Designing a minibinder against a Fusobacterium YhcH/YjgK/YiaL family protein

The target was a YhcH/YjgK/YiaL family protein from Fusobacterium, possibly a single domain of it. The binder was a 71-residue minibinder with two helices joined by a short loop.

Target sequence: MIYGEIKDLNQYKGISKNLDKAIEYILSGEYKKGTPGKNIIDGDNLYFNYPSCAMTKEIRDGFFEGHKKYIDIHIVISGEENLGYTPRSEVTIKQKYDSEGDCELYDGALKNIFHVTEDRFVMFFPDEPHMALLKVGEIKEITKVIFKVLV

Starting binder: MIALLERILRPYEKQLEVLLKPLNAATFRFNNYPSDKTWRRYQKAHNAYKPVFDEYAAYKKQYRRELRKAQ

Predicted complex (target, then binder):
């Protein structure tokens, strides 16, 4: 997983062509012009999901998920959230992988929490268990996007 | 005023607990299985939750203010 500032995303180019495209798109700011729903950039290779008015939640209401085909990039447009990360070796499978949704669910303890603001990102590679939309302080409505980058 | 606000808040807290489950499920479905159907189900769950949450948040803000006055 990678946690950092959006302005520094260029240093992560060179991993894959699809990730390079995602980094260029994010740095352009064009995702801020996205519409609620699914936003396709390059077919199945690169898109982002824009739920628009997402509600943050208590840690007890969170769940761990992971993917096998796509890299997730979490970007906040307005507000803030916490995301959790626990290494794959420290969780157990709760719901086995479903190739249709590219998702697997896990049970585990929350080991690491990353504060994501409008200036920061967090990136999860395949097999990296994560928990999203955790509150910062109080439950609030935020605006965010989730990029899906085919590995 | 504190006791009155506590009586007002209790039904909101119960209603939000009920509405949160379908909202969490719909959010998961849209994020991992994005389609027109999962987007519409997310919107429905969000539109049920959000107005109740906004009313609750307004009363909760007033309640916190009254608690600070009593300190």
């Amino acid at each position: 997983m990678i946690y950092g500032e959006i302005k520094d995303l260029n240093q992560y180019k060179g991993i894959s062509k699809n990730l390079d495209k995602a980094i260029e798109y994010i740095l352009s700011g064009e995702y801020k012009k996205g519409t609620p729903g699914k936003n396709i950039i390059d077919g199945d290779n690169l898109y982002f999901n824009y739920p628009s008015c997402a509600m943050t939640k208590e840690i007890r209401d969170g769940f761990f998920e992971g993917h096998k085909k796509y890299i997730d990039i979490h970007i906040v447009i307005s507000g803030e959230e916490n995301l959790g990360y626990t290494p794959r070796s420290e969780v157990t499978i709760k719901q086995k992988y479903d190739s249709e949704g590219d998702c697997e669910l896990y049970d585990g303890a929350l080991k690491n929490i990353f504060h994501v603001t409008e200036d920061r990102f967090v990136m999860f590679f395949p097999d990296e268990p994560h928990m999203a939309l955790l509150k910062v302080g109080e439950i609030k409505e935020i605006t965010k996007v989730i990029f899906k980058v085919l590995v | 005023m504190i006791a009155l606000l506590e009586r007002i808040l209790r039904p909101y807290e119960k209603q939000l607990e009920v509405l949160l489950k379908p909202l969490n499920a719909a959010t998961f479905r849209f994020n991992n299985y994005p389609s027109d159907k999962t987007w519409r189900r997310y919107q429905k769950a969000h539109n049920a939750y959000k107005p109740v949450f906004d009313e609750y948040a307004a009363y909760k803000k007033q309640y916190r203010r009254e608690l600070r006055k009593a300190q």

The site consisted largely of target loops, with some strand residues. The binder's first helix ran from target Asp61 and Met55 to Phe63, Glu65 and the Asn49–Pro51 stretch. Its loop lay against target Lys38 and Asp98–Gly101, and its second helix passed target Pro36, Cys53, Met55 and Glu138–Glu141.

All structures and binding outcomes described here were computed predictions, and none was measured experimentally. Every edit was made in the binder, and each variant was compared with the parent sequence, meaning the best design up to that point.

Variant 1. Y42H left the binder about as likely to bind, by the model. In the second helix, Tyr42 had rested on target Pro51 and hydrogen-bonded to the backbone of Cys53. Histidine kept only the proline contact, which suggested that the hydrogen bond was dispensable. The parent sequence stayed unchanged.

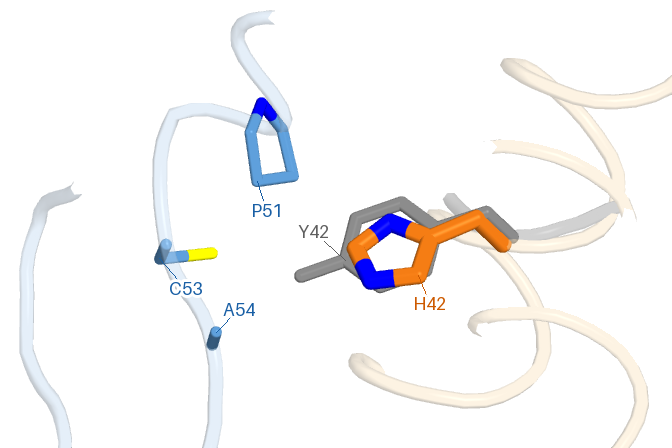
Y42H beside target Pro51, Cys53 and Ala54, with the old side chain in gray, the new one in orange and target residues in blue. In every panel, a dashed line is a polar contact in that particular model; the text goes by what most predictions agree on, which may be fewer bonds.

Variant 2. With F28L, the modelled likelihood of binding hardly moved. Phe28, in the first helix, had lain against target Phe63, Cys103 and Leu105. Leucine lost the cysteine but still reached the other two, so a smaller hydrophobic side chain seemed adequate for this patch. The edit was not kept.

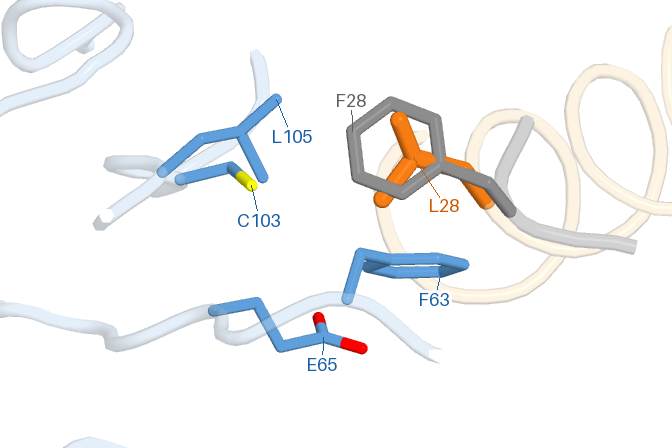
F28L with target Phe63, Cys103 and Leu105.

Variant 3. R64H made no clear difference to predicted binding. Arg64, late in the second helix, had formed a salt bridge with target Glu138, whereas the shorter, mostly neutral histidine found no lasting partner. That outlying charge pair apparently contributed little. Arg64 remained.

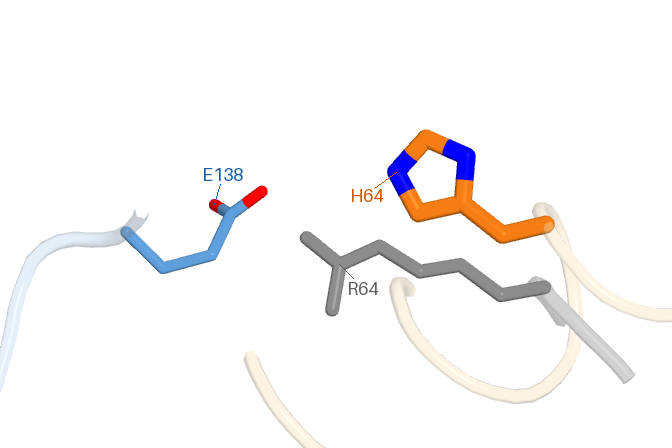
R64H near target Glu138.

Variant 4. P34V/Y42P was less likely to bind, by the model, and was dropped. In the binder's loop, Pro34 had touched target Lys38, Tyr47 and Asn49, but valine reached only Lys38. Pro42 merely grazed target Cys53, and binder Trp39 lost target Pro51. New contacts from binder Gln43 to target Ser52 and binder His46 to target Met55 did not compensate. Proline may have distorted the second helix, or the loop may have needed its own proline's rigidity; the pairing left this open.

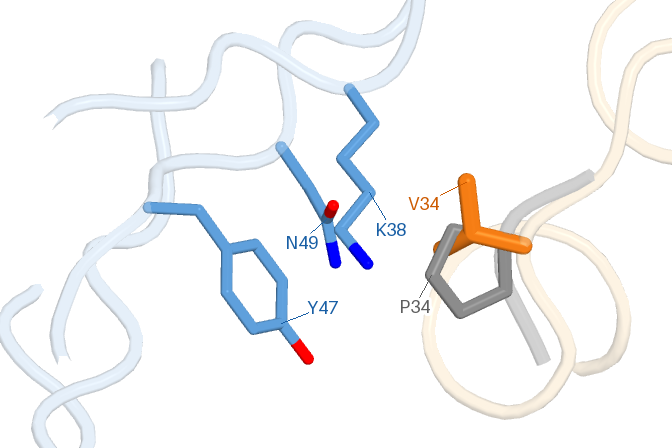
P34V with target Lys38, Tyr47 and Asn49.

Variant 5. For H46T, the model found binding about equally likely. Threonine, midway along the second helix, kept the histidine's contact with target Cys53 but lost its hydrogen bond to Glu141. Binder Trp39, Lys50 and Arg64 picked up contacts with target Ser52, Cys53 and Glu138 respectively, perhaps offsetting the loss. The parent sequence stood.

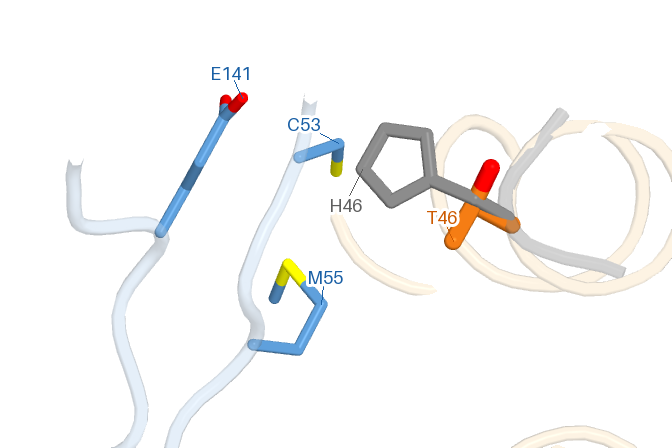
H46T among target Cys53, Met55 and Glu141.

Variant 6. N24D was neither more nor less likely to bind in the model. Asn24, in the first helix, had only brushed target Lys57 and Asp61, and aspartate formed a salt bridge with the lysine. Water competes for such pairs, and the nearby Asp61 may also have repelled the new charge. The edit was set aside.

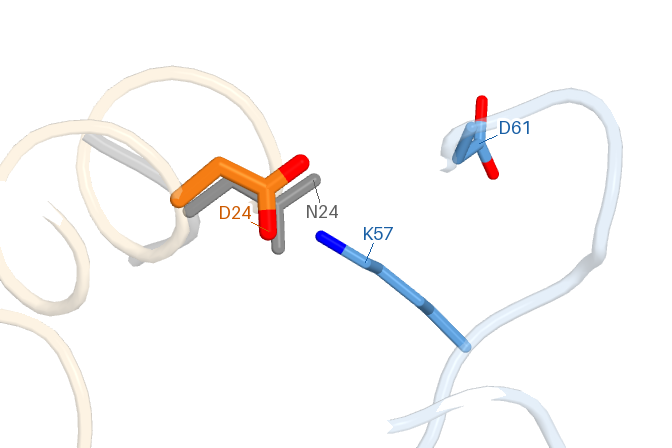
N24D beside target Lys57 and Asp61.

Variant 7. L20R/K50E was far less likely to bind, by the model, and was discarded. Leu20, in the first helix, had leaned on target Asp61, while Lys50, in the second, had formed a salt bridge with target Glu141. The variant could not be placed reliably, so its contacts were unknown. Putting one acid opposite another at position 50 was a plausible cause, though Arg20 could have contributed.

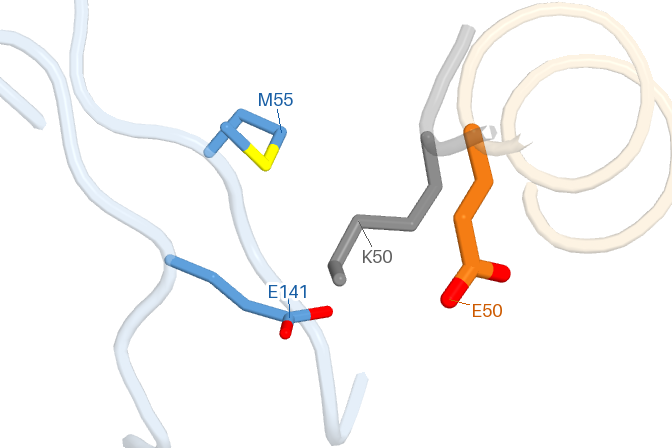
K50E, laid onto the parent's pose, with target Met55 and Glu141.

Variant 8. The model judged L20D/F53T much less likely to bind and gave it no dependable position on the target. Phe53, in the second helix, had covered target Met55 and Ile139, a hydrophobic surface poorly suited to a small, polar threonine. Asp20 would also have brought negative charge near target Asp61. Either could have been responsible, and neither edit was kept.

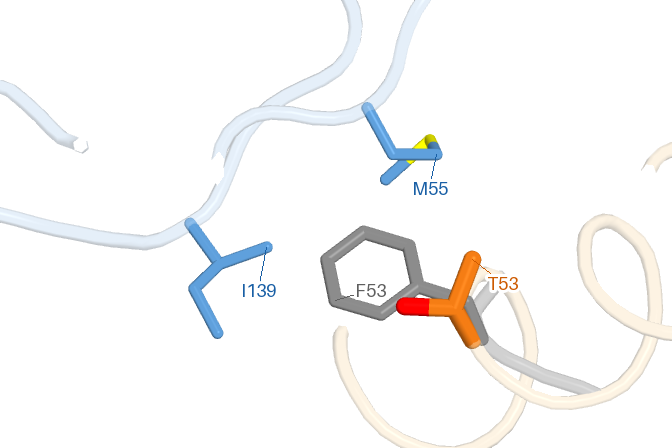
F53T, laid onto the parent's pose, with target Met55 and Ile139.

Variant 9. N31Y left the predicted chance of binding essentially level. Near the end of the first helix, the backbone hydrogen bond to target Asn49 survived, and the ring added contacts with target Pro51, Leu133 and Ile146. There was evidently room for it, but the contacts did not explain the lack of benefit. Asn31 stayed.

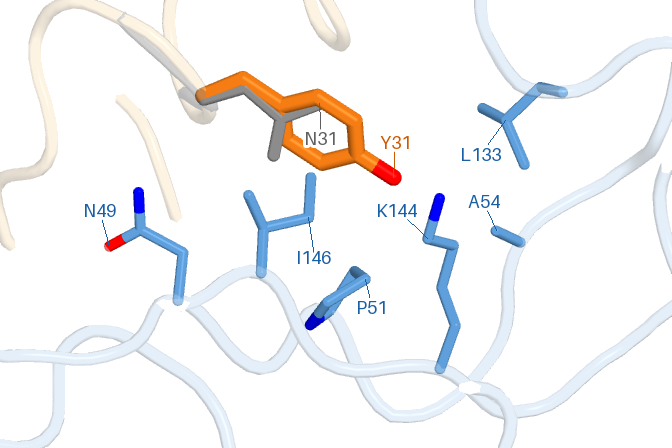
N31Y with target Asn49, Pro51, Leu133 and Ile146.

Variant 10. After N24Q, the binder was about as likely to bind as before, by the model. The longer amide skimmed target Lys57 and Asp61 just as asparagine had. Together with N24D, this suggested a position tolerant of different polar side chains. The parent sequence was retained.

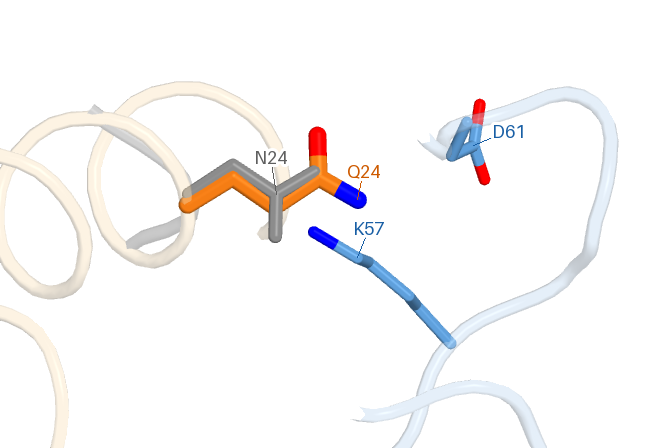
N24Q beside target Lys57 and Asp61.

Variant 11. N32Y made binding far less likely in the model. Asn32, at the end of the first helix, had hydrogen-bonded to target Glu65 and touched Cys103. Tyrosine kept both interactions and also pressed against target Glu65, His67 and Gly101. No lost contact accounted for the result, but the bulky ring may have crowded this polar recess. The edit was rejected.

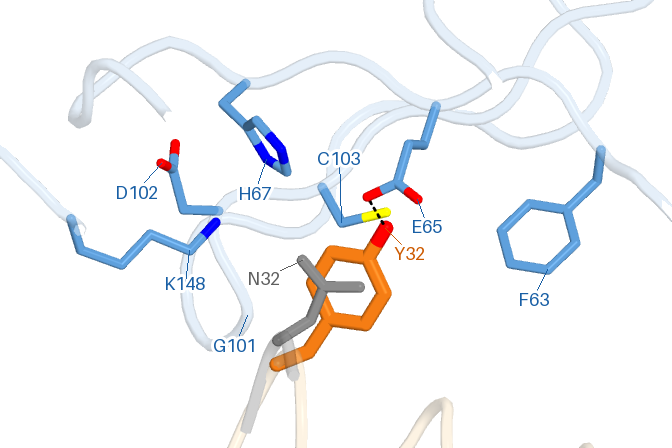
N32Y among target Glu65, His67, Gly101 and Cys103.

Variant 12. Y42I had little effect on how likely the model found binding. Isoleucine made only glancing contact with target Pro51 and Cys53, without the tyrosine's hydrogen bond, and binder Pro34 slipped away from target Tyr47. As with histidine, the tyrosine's interactions appeared optional. Tyr42 was left in place.

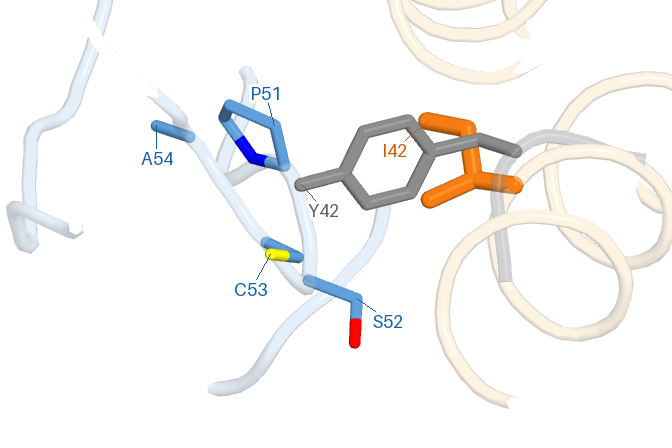
Y42I near target Pro51, Ser52 and Cys53.

Variant 13. L20H was more likely to bind, by the model, and became the parent sequence. Leucine had touched only target Asp61, while histidine reached Lys57 as well. Elsewhere, binder Arg64 lay closer against target Glu138 and binder Pro34 lost target Tyr47. A polar, largely uncharged ring probably suited these oppositely charged neighbours better than leucine did. Arginine and aspartate had been tried here only alongside other edits, so their own effects remained unknown.

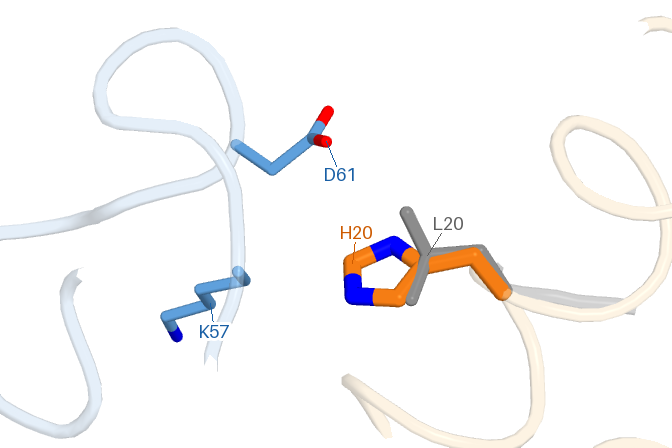
L20H beside target Lys57 and Asp61.

Variant 14. With F30T/F53L, predicted binding became much less likely. Phe30, in the first helix, had nestled against target Gly37, Asn49, Tyr50 and Pro51, and threonine held none of them steadily. Leu53 kept target Ile139 but lost Met55. Binder Pro34 also came away from target Lys38 and Asn49, and binder Tyr42 from target Pro51. The neighbouring losses suggested that Phe30 anchored this region, although the edits were not tested separately. Both phenylalanines stayed.

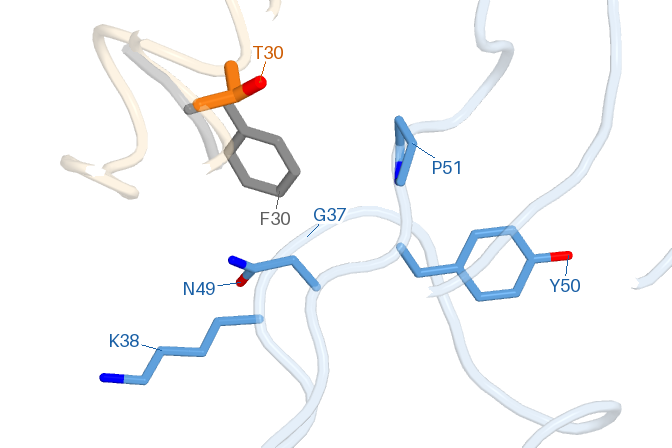
F30T with target Gly37, Asn49, Tyr50 and Pro51.

Variant 15. The model rated T27N/H46F more likely to bind, and both edits entered the parent sequence. In the first helix, Asn27 only brushed target Leu133, as threonine had. Phe46 gave up the hydrogen bond to target Glu141 but spread across Cys53, Ala54, Met55 and Glu141, and binder Pro34 regained target Tyr47. Broader hydrophobic coverage was a reasonable explanation, consistent with the small Thr46 bringing no gain, but a contribution from Asn27 could not be excluded.

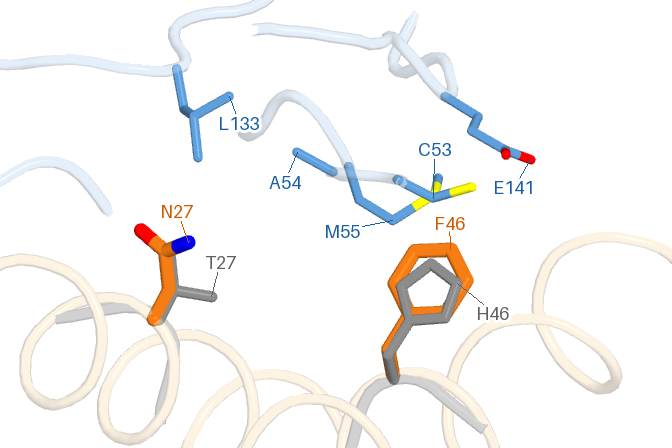
H46F and T27N with target Cys53, Ala54, Met55, Leu133 and Glu141.

Variant 16. K50Q was far less likely to bind, by the model, and yielded no trustworthy arrangement of the complex. Lys50 had lain along target Met55 and Glu141, forming a salt bridge with the latter. Glutamine removed the positive charge without adding a negative one, suggesting that the charge pair itself mattered. That also fitted the result for L20R/K50E. Lys50 was retained.

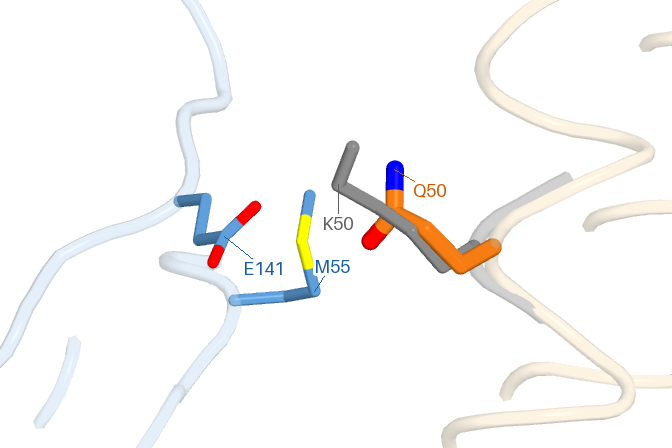
K50Q, laid onto the parent's pose, with target Met55 and Glu141.

Variant 17. W39L raised the modelled likelihood of binding and was adopted. Early in the second helix, Trp39 had touched target Pro36, Gly37 and Pro51. Leucine kept only Pro36 and Gly37, and binder Pro34 again lost target Tyr47. These losses did not explain the improvement, though a smaller hydrophobic side chain may have fitted more easily against the target loop.

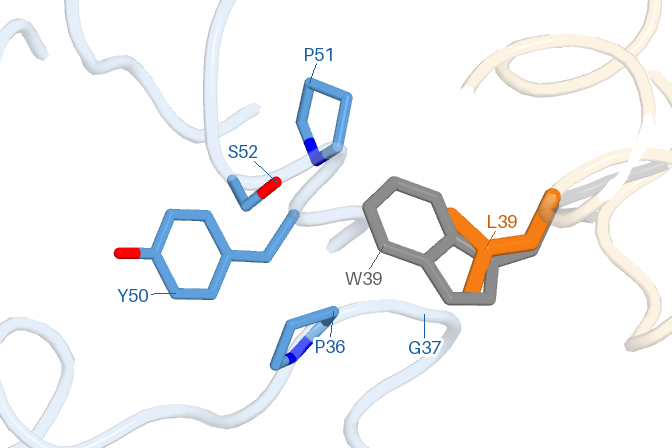
W39L with target Pro36, Gly37 and Pro51.

The best design overall was variant 17, which carried L20H/T27N/W39L/H46F. By the model, it was far more likely to bind than the starting binder, and its interface was predicted with confidence. Its unedited Asn24 now hydrogen-bonded to target Lys57 and the backbone of Asp61.

Final binder: MIALLERILRPYEKQLEVLHKPLNAANFRFNNYPSDKTLRRYQKAFNAYKPVFDEYAAYKKQYRRELRKAQ

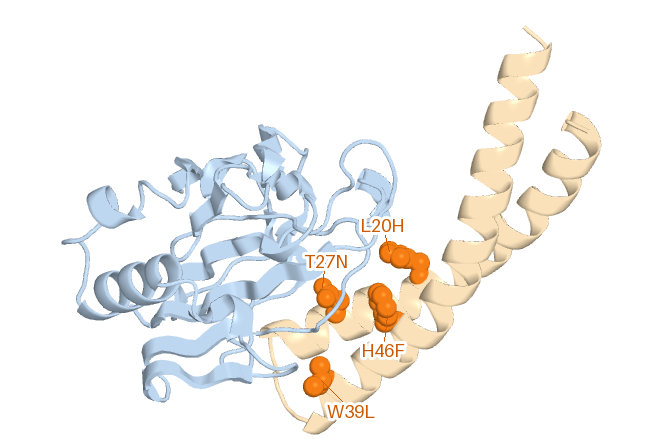
The final complex, with the target in pale blue, the binder in pale orange and side chains that differ from the start as orange spheres.

Against this target, the predictions favored a hydrophobic contact surface with a few well-placed polar residues. The clearest preferences were for binder Lys50 opposite target Glu141 and a compact polar Asn32 beside target Glu65. Histidine did better than leucine at binder position 20, by target Lys57 and Asp61, and leucine did better than tryptophan at 39, by target Pro36 and Gly37. Paired edits suggested a need for aromatic rings at binder position 30, by target Asn49–Pro51, and at 46 and 53, around target Met55. Binder Tyr33 held target Asp98 in both the starting and final designs but was never varied.

Binder positions 24, 28, 31, 42 and 64 tolerated the single edits tried, without predicted gain. The predictions argued against removing the positive charge at 50, placing a bulky ring at 32, shrinking the rings at 30 and 53 together, and combining the loss of Pro34 with a proline at 42.